Side-chain changes in a minibinder against a Streptomyces protein

The target is a Streptomyces protein containing a peptidoglycan binding-like domain.

Target sequence: MSIRRPSRSLKATAALTLASAALLAATPPADATEYNFDTCIAQVGSRTAPNGNEIPARNFARGDSGVCVKAIQVVLVRYVVTESEKSGFVDGQFGARTDYYVRLFQHQYRLDADGIVGPSTWGVLAATYTG

Starting 94-residue minibinder: QGRFSNLGSMTSEQLRAALEYHRNFVISVFGKSEEEKREMAEGFAKLMKEVENVRDAEKVKRIVKKELPQLSPEHADDVGAIISITLTALRAKQ

Here is the predicted structure of the unmutated complex.
Amino acid sequence: MSIRRPSRSLKATAALTLASAALLAATPPADATEYNFDTCIAQVGSRTAPNGNEIPARNFARGDSGVCVKAIQVVLVRYVVTESEKSGFVDGQFGARTDYYVRLFQHQYRLDADGIVGPSTWGVLAATYTG
Amino acid sequence: QGRFSNLGSMTSEQLRAALEYHRNFVISVFGKSEEEKREMAEGFAKLMKEVENVRDAEKVKRIVKKELPQLSPEHADDVGAIISITLTALRAKQ
Repeated sequence: MSIRRPSRSLKATAALTLASAALLAATPPADATEYNFDTCIAQVGSRTAPNGNEIPARNFARGDSGVCVKAIQVVLVRYVVTESEKSGFVDGQFGARTDYYVRLFQHQYRLDADGIVGPSTWGVLAATYTG
Repeated sequence: QGRFSNLGSMTSEQLRAALEYHRNFVISVFGKSEEEKREMAEGFAKLMKEVENVRDAEKVKRIVKKELPQLSPEHADDVGAIISITLTALRAKQ
């Protein structure tokens, strides 16, 4: 049995959960996350990740900056960054702290923890922020 | 969702498992050889005893730098921050 839950069911799922999503006070605004991800793709183009998700067409790592780094950081804040480290974390600068949390994210999701946001890591980031 | 983003809702057992998971992550990812990984494991054992009753996050970070010299100072700060907040959450369950 194929477990191909098509990403297209997002439209149906979004329709079913609109009222529920509006009630989740702790959930970060979806438009802020989508804005950074969409703006990144608009800047660098898109490609298909190994897991089938549409992802930015460029790799990012320590030393990089810009809206694509912000897109990475917004997901990291939600899933791996501790409460004490959230302030000022989404700054668009891929420094040592972003490298650390990218590696932690990679390790947690059974990716190679090399600190490089390539196709596999981007695919998991894309899947994770929609979930 | 993430292992360290929901510390307040975790049990003492889950918090101890998170500390062990984090320790293993640090050693496996930043240890450059089997010898260095063993040295880091020894350093981790020492630092966890030293920080057992330390509540000051900045002091935890200094102890991590001392006992895990293999880490860059910046990564040692991140290691110390995670240890400190997790221990704070664990103490709150007692």

The site is largely helical. Target Y100, Y101, L104 and H107 offer aromatic and nonpolar surface, with R62, R97, R103 and the polar stretch from T82 to K86 nearby. The binder faces it with helices 1 and 4 and its N-terminal loop. All structures and outcomes here come from computation, not measurement. Each design is made from, and compared with, the best so far, called the reference.

1. S72E replaces a binder loop serine that has no steady target contact. Predicted affinity rises. E72 forms a salt bridge with target R62, probably because its longer, charged side chain reaches a partner that serine cannot. This design becomes the reference.

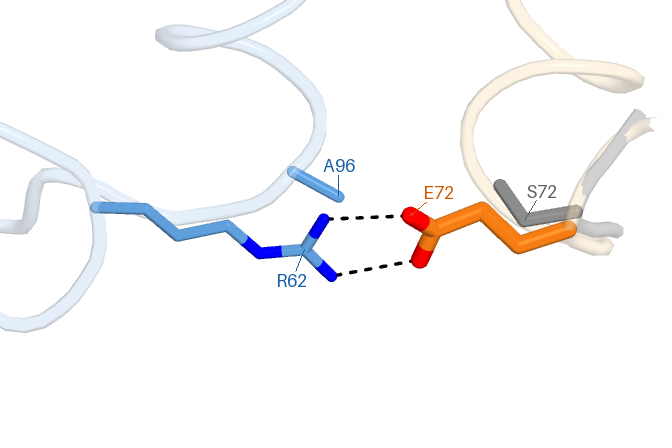
S72E near target R62 and A96, with the old side chain gray, the new one orange and target residues blue. Dashes in these pictures mark polar contacts in a single prediction; some don't hold up in repeat predictions, and the text doesn't count them.

2. H22P+F30L alters helix 1, where H22 hydrogen-bonds to target Y100 and F30 rests against target Y100 and R103. Predicted binding is far weaker. The complex cannot be modelled reliably, so the new contacts are unknown. Proline may disrupt the helix, but its effect cannot be separated from the loss of the F30 ring.

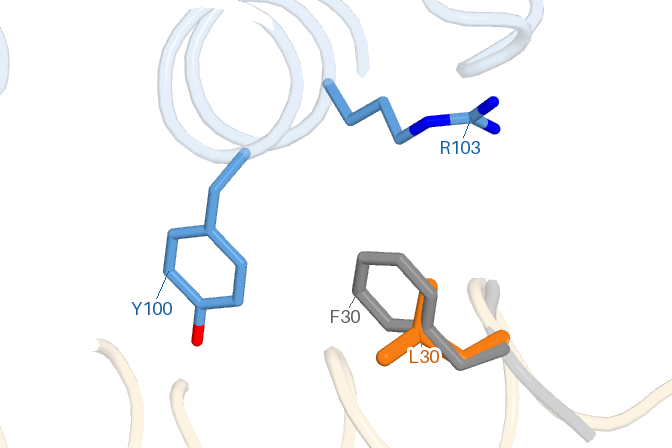
F30L beside target Y100 and R103, with the variant laid onto the earlier pose.

3. F4I changes a loop residue that touches target L104. Predicted affinity is essentially unchanged, and the reference stays. I4 has no lasting contact and the binder shifts position; the contacts do not explain why this costs so little.

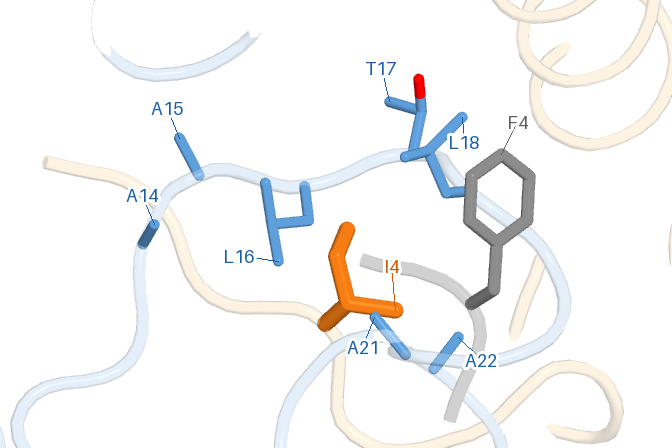
F4I with target A14 to L18, A21 and A22, the old binder laid onto the new pose.

4. H22I+E74I replaces the histidine bonded to target Y100 and a helix 4 glutamate lying against target A96. The pair is predicted to destabilize the complex greatly. I74 touches target A96 and R97, but I22 finds no steady partner, and binder F4, H75 and I82 lose packing contacts. Losing the H22 hydrogen bond is a plausible cause, although neither mutation is tested alone.

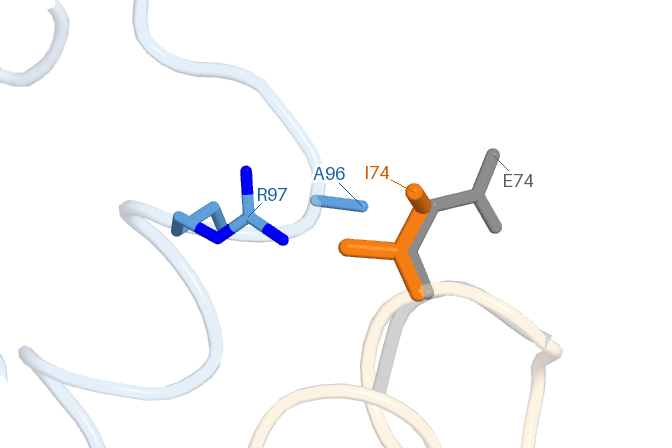
E74I beside target A96 and R97, the old binder laid onto the new pose.

5. H75M+I85D changes helix 4. H75 hydrogen-bonds to target D99 and the A96 backbone and touches Y100, while I85 contacts target T82. The design is a better predicted binder and becomes the reference. M75 retains only the Y100 contact, but D85 hydrogen-bonds to target T82 and S84 and the backbone of E83 and S84. Binder S5 also gains backbone-mediated bonds. A carboxylate suits this cluster of hydroxyl and amide donors, which probably outweighs the bonds lost at position 75.

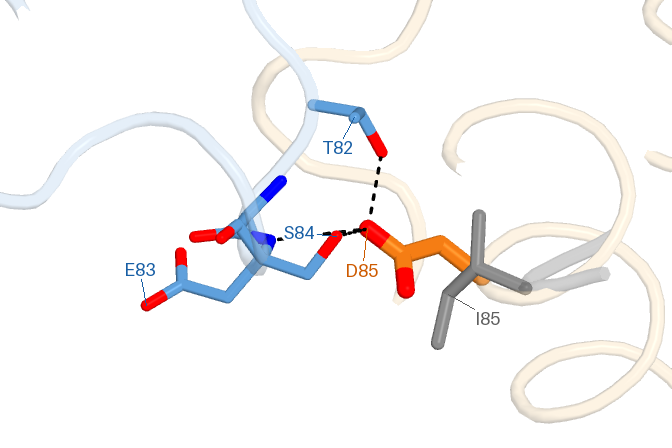
I85D with target T82, E83 and S84.

6. R3N replaces a loop arginine hydrogen-bonded to target Q108. Predicted binding holds level, and the mutation is not kept. N3 only grazes target R78 and Y79. The binder's G2 backbone now bonds to target Q108 and its K61 pairs with target E85, perhaps compensating.

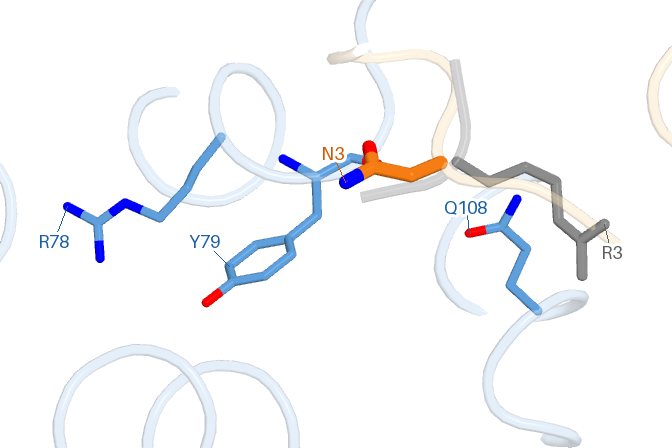
R3N with target R78, Y79 and Q108.

7. F25V changes a helix 1 residue nestled among target Y100, R103, L104 and H107. Predicted affinity falls sharply. V25 reaches only L104 and H107, and contacts gained elsewhere do not make up the difference. Valine appears too short to cover the patch that the aromatic ring spans.

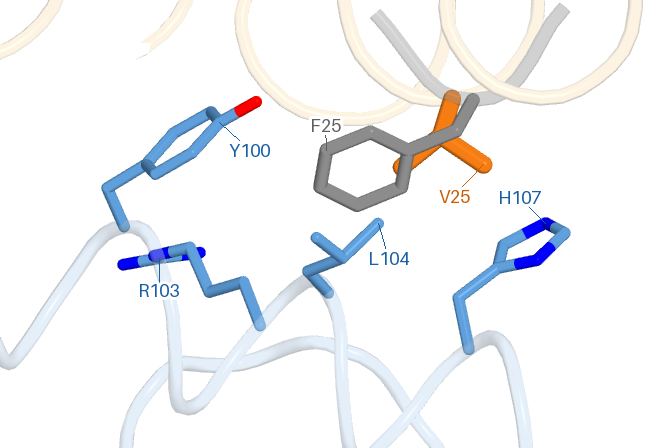
F25V with target Y100, R103, L104 and H107.

8. R3H+D78H replaces the arginine bonded to target Q108 and a helix 4 aspartate. D78 touches target Y100 and forms a salt bridge with target R97, but lies near the like-charged target E85. The design is comparable by the score, so the reference stands. H3 rests on target Y79, while H78 hydrogen-bonds to target E85. Relief from repulsion may offset the lost salt bridge.

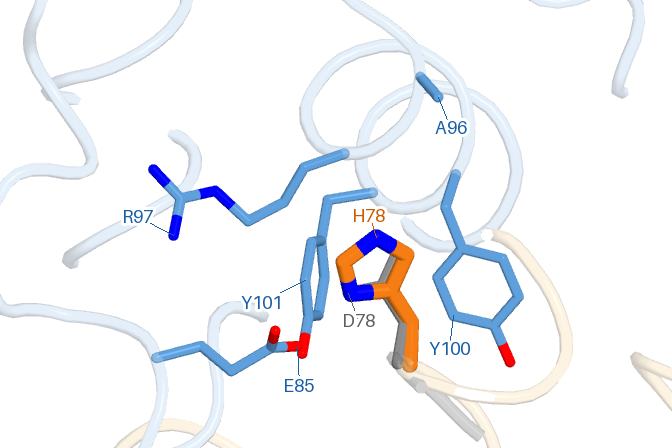
D78H among target E85, R97, Y100 and Y101.

9. M75H+D78T exchanges the methionine touching target Y100 and the aspartate between target R97 and E85. Predicted binding is stronger, and both mutations enter the reference. H75 recovers its bonds to target D99 and the A96 backbone. T78 hydrogen-bonds to target E85 and lies against Y100 and Y101. The restored bonds and the removal of charge repulsion may both contribute.

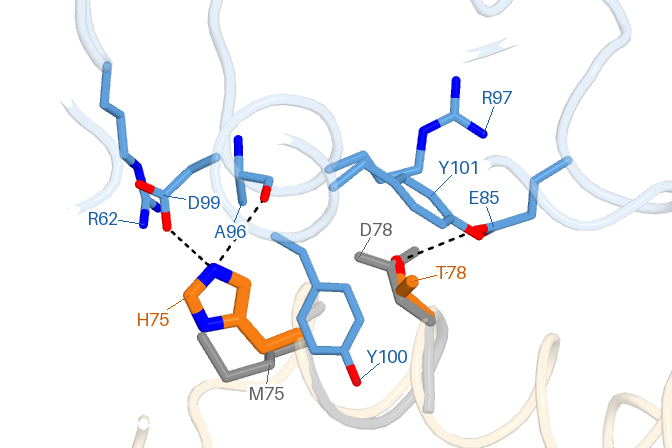
D78T and M75H with target E85, A96, R97, D99, Y100 and Y101.

10. L7Q+T78W changes a loop leucine that brushes target T82 and the threonine contacting target E85, Y100 and Y101. The result is a poorer predicted binder. Q7 remains marginal. W78 touches target E85, R97 and Y100 without the hydrogen bond, and binder H75 loses its bond to the target A96 backbone. Tryptophan's bulk may disturb how helix 4 sits, though L7Q could share responsibility.

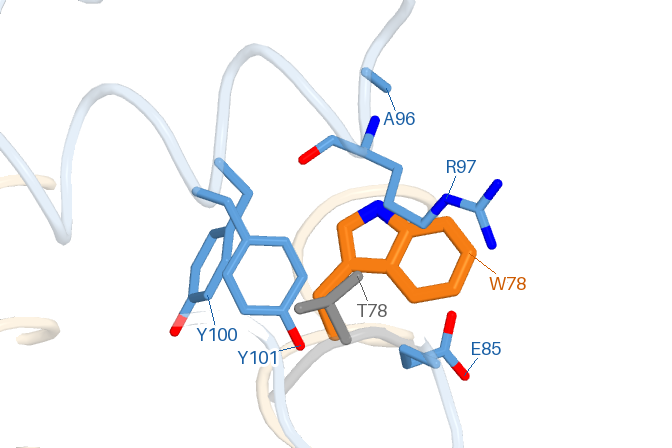
T78W among target E85, A96, R97, Y100 and Y101.

11. S5G+S28Q replaces two serines. Loop residue S5 touches target Y79 and bonds to target K86 and the R78 backbone; S28, in helix 1, skims target H107. Predicted affinity hardly moves, and the reference is retained. G5 keeps the K86 bond through its backbone, while Q28 has no steady contact. Neither serine side chain seems essential.

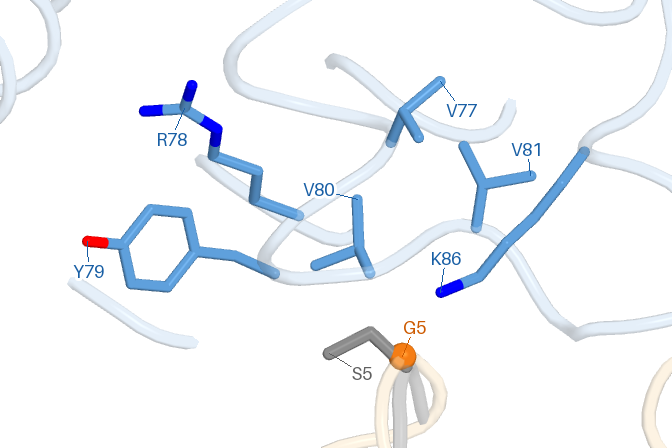
S5G with target V77 to V81 and K86.

12. F4L+S28N changes the ring against target L104 and the serine at the edge of target H107. The pair is predicted to leave the complex about as stable, and is not kept. L4 lightly touches target Y79 to T82 and L104, and N28 lacks a steady partner. As with F4I, the ring seems dispensable.

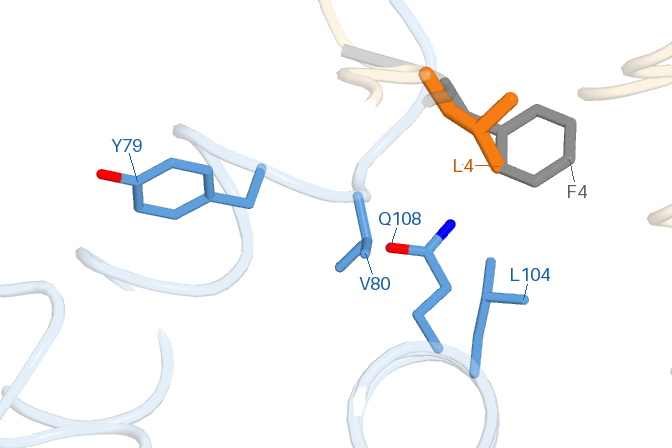
F4L with target Y79, V80, L104 and Q108.

13. F4V+F25Q replaces two phenylalanines contacting target L104, with F25 also covering target Y100, R103 and H107. The design is inferior by the score. V4 loses steady contact, and Q25 only brushes target L104, H107 and Q108. The binder shifts, trading its S5 contacts for others through N6 and L7. Since position 4 tolerates other aliphatic residues, the lost F25 packing is the likelier cause.

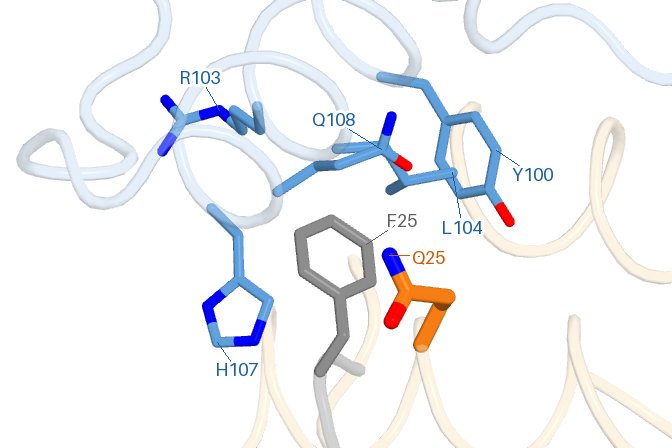
F25Q with target Y100, R103, L104, H107 and Q108.

14. R3S+Y21Q changes an arginine now just grazing target Y79 and Q108, and a helix 1 tyrosine bonded to target H107 and the Q108 backbone. Predicted binding is similar, leaving the reference in place. Q21 has no lasting contact, but S3 bonds to the target Y79 backbone and binder F4 reaches target T82. These gains may balance the loss.

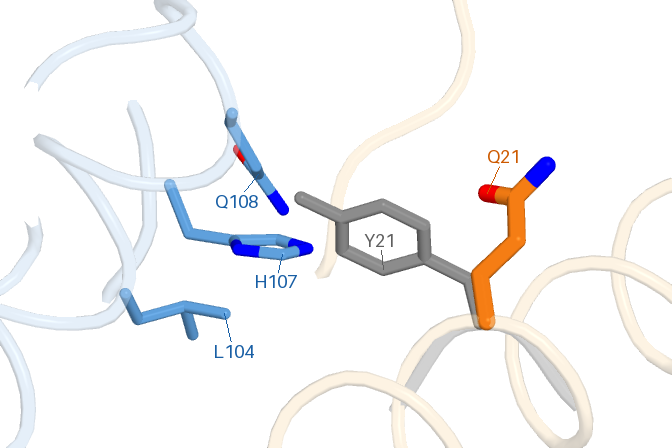
Y21Q with target L104, H107 and Q108.

15. E74K reverses the charge of a helix 4 residue resting on target A96. Predicted affinity stays about the same, and the reference keeps E74. K74 makes the same contact, suggesting that charge matters little here.

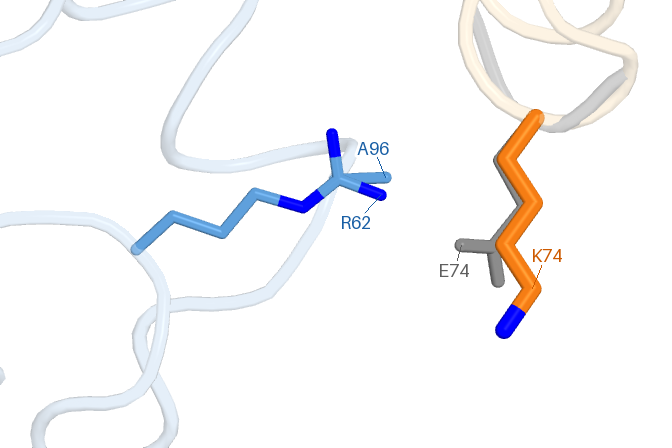
E74K near target R62 and A96.

16. E74R+H75N changes that same glutamate and the histidine contacting target A96, D99 and Y100. The design is roughly equal by the score and is not adopted. R74 still touches A96 but approaches the like-charged target R62. N75 keeps only the Y100 contact, and binder T78 loses its bond to target E85. These losses leave the level outcome unexplained.

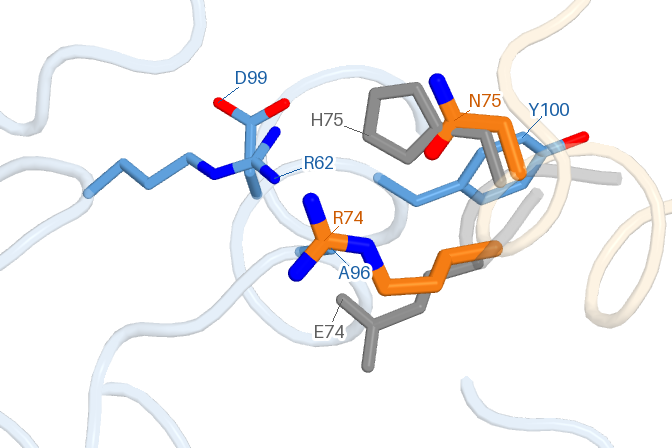
H75N and E74R with target R62, A96, D99 and Y100.

Design 9 is the best overall, a far better predicted binder than the start, with a confidently modelled interface. It carries S72E+D78T+I85D, position 75 having returned to histidine.

Final sequence: QGRFSNLGSMTSEQLRAALEYHRNFVISVFGKSEEEKREMAEGFAKLMKEVENVRDAEKVKRIVKKELPQLEPEHADTVGAIISDTLTALRAKQ

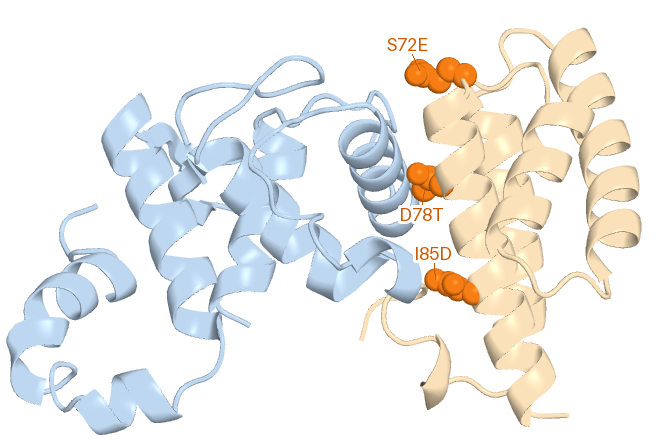
The final complex, with the target pale blue, the binder pale orange and side chains that differ from the start as orange spheres.

In binder helix 1, the predictions favor a large aromatic side chain at 25 to cover target Y100, R103, L104 and H107. They also favor keeping H22 and F30 beside target Y100, though that evidence comes from paired mutations. Around helix 4, they favor glutamate at 72 for target R62 and, again from paired changes, aspartate at 85 for target T82 to S84 and a small, neutral hydrogen-bond donor at 78 for target E85. Histidine at 75 supplies hydrogen bonds but appears replaceable, and binder positions 3, 4, 5, 21, 28 and 74 tolerate some variation. The changes to avoid, by these predictions, are a small or polar residue at 25 and, less certainly, proline or isoleucine at 22 and tryptophan at 78.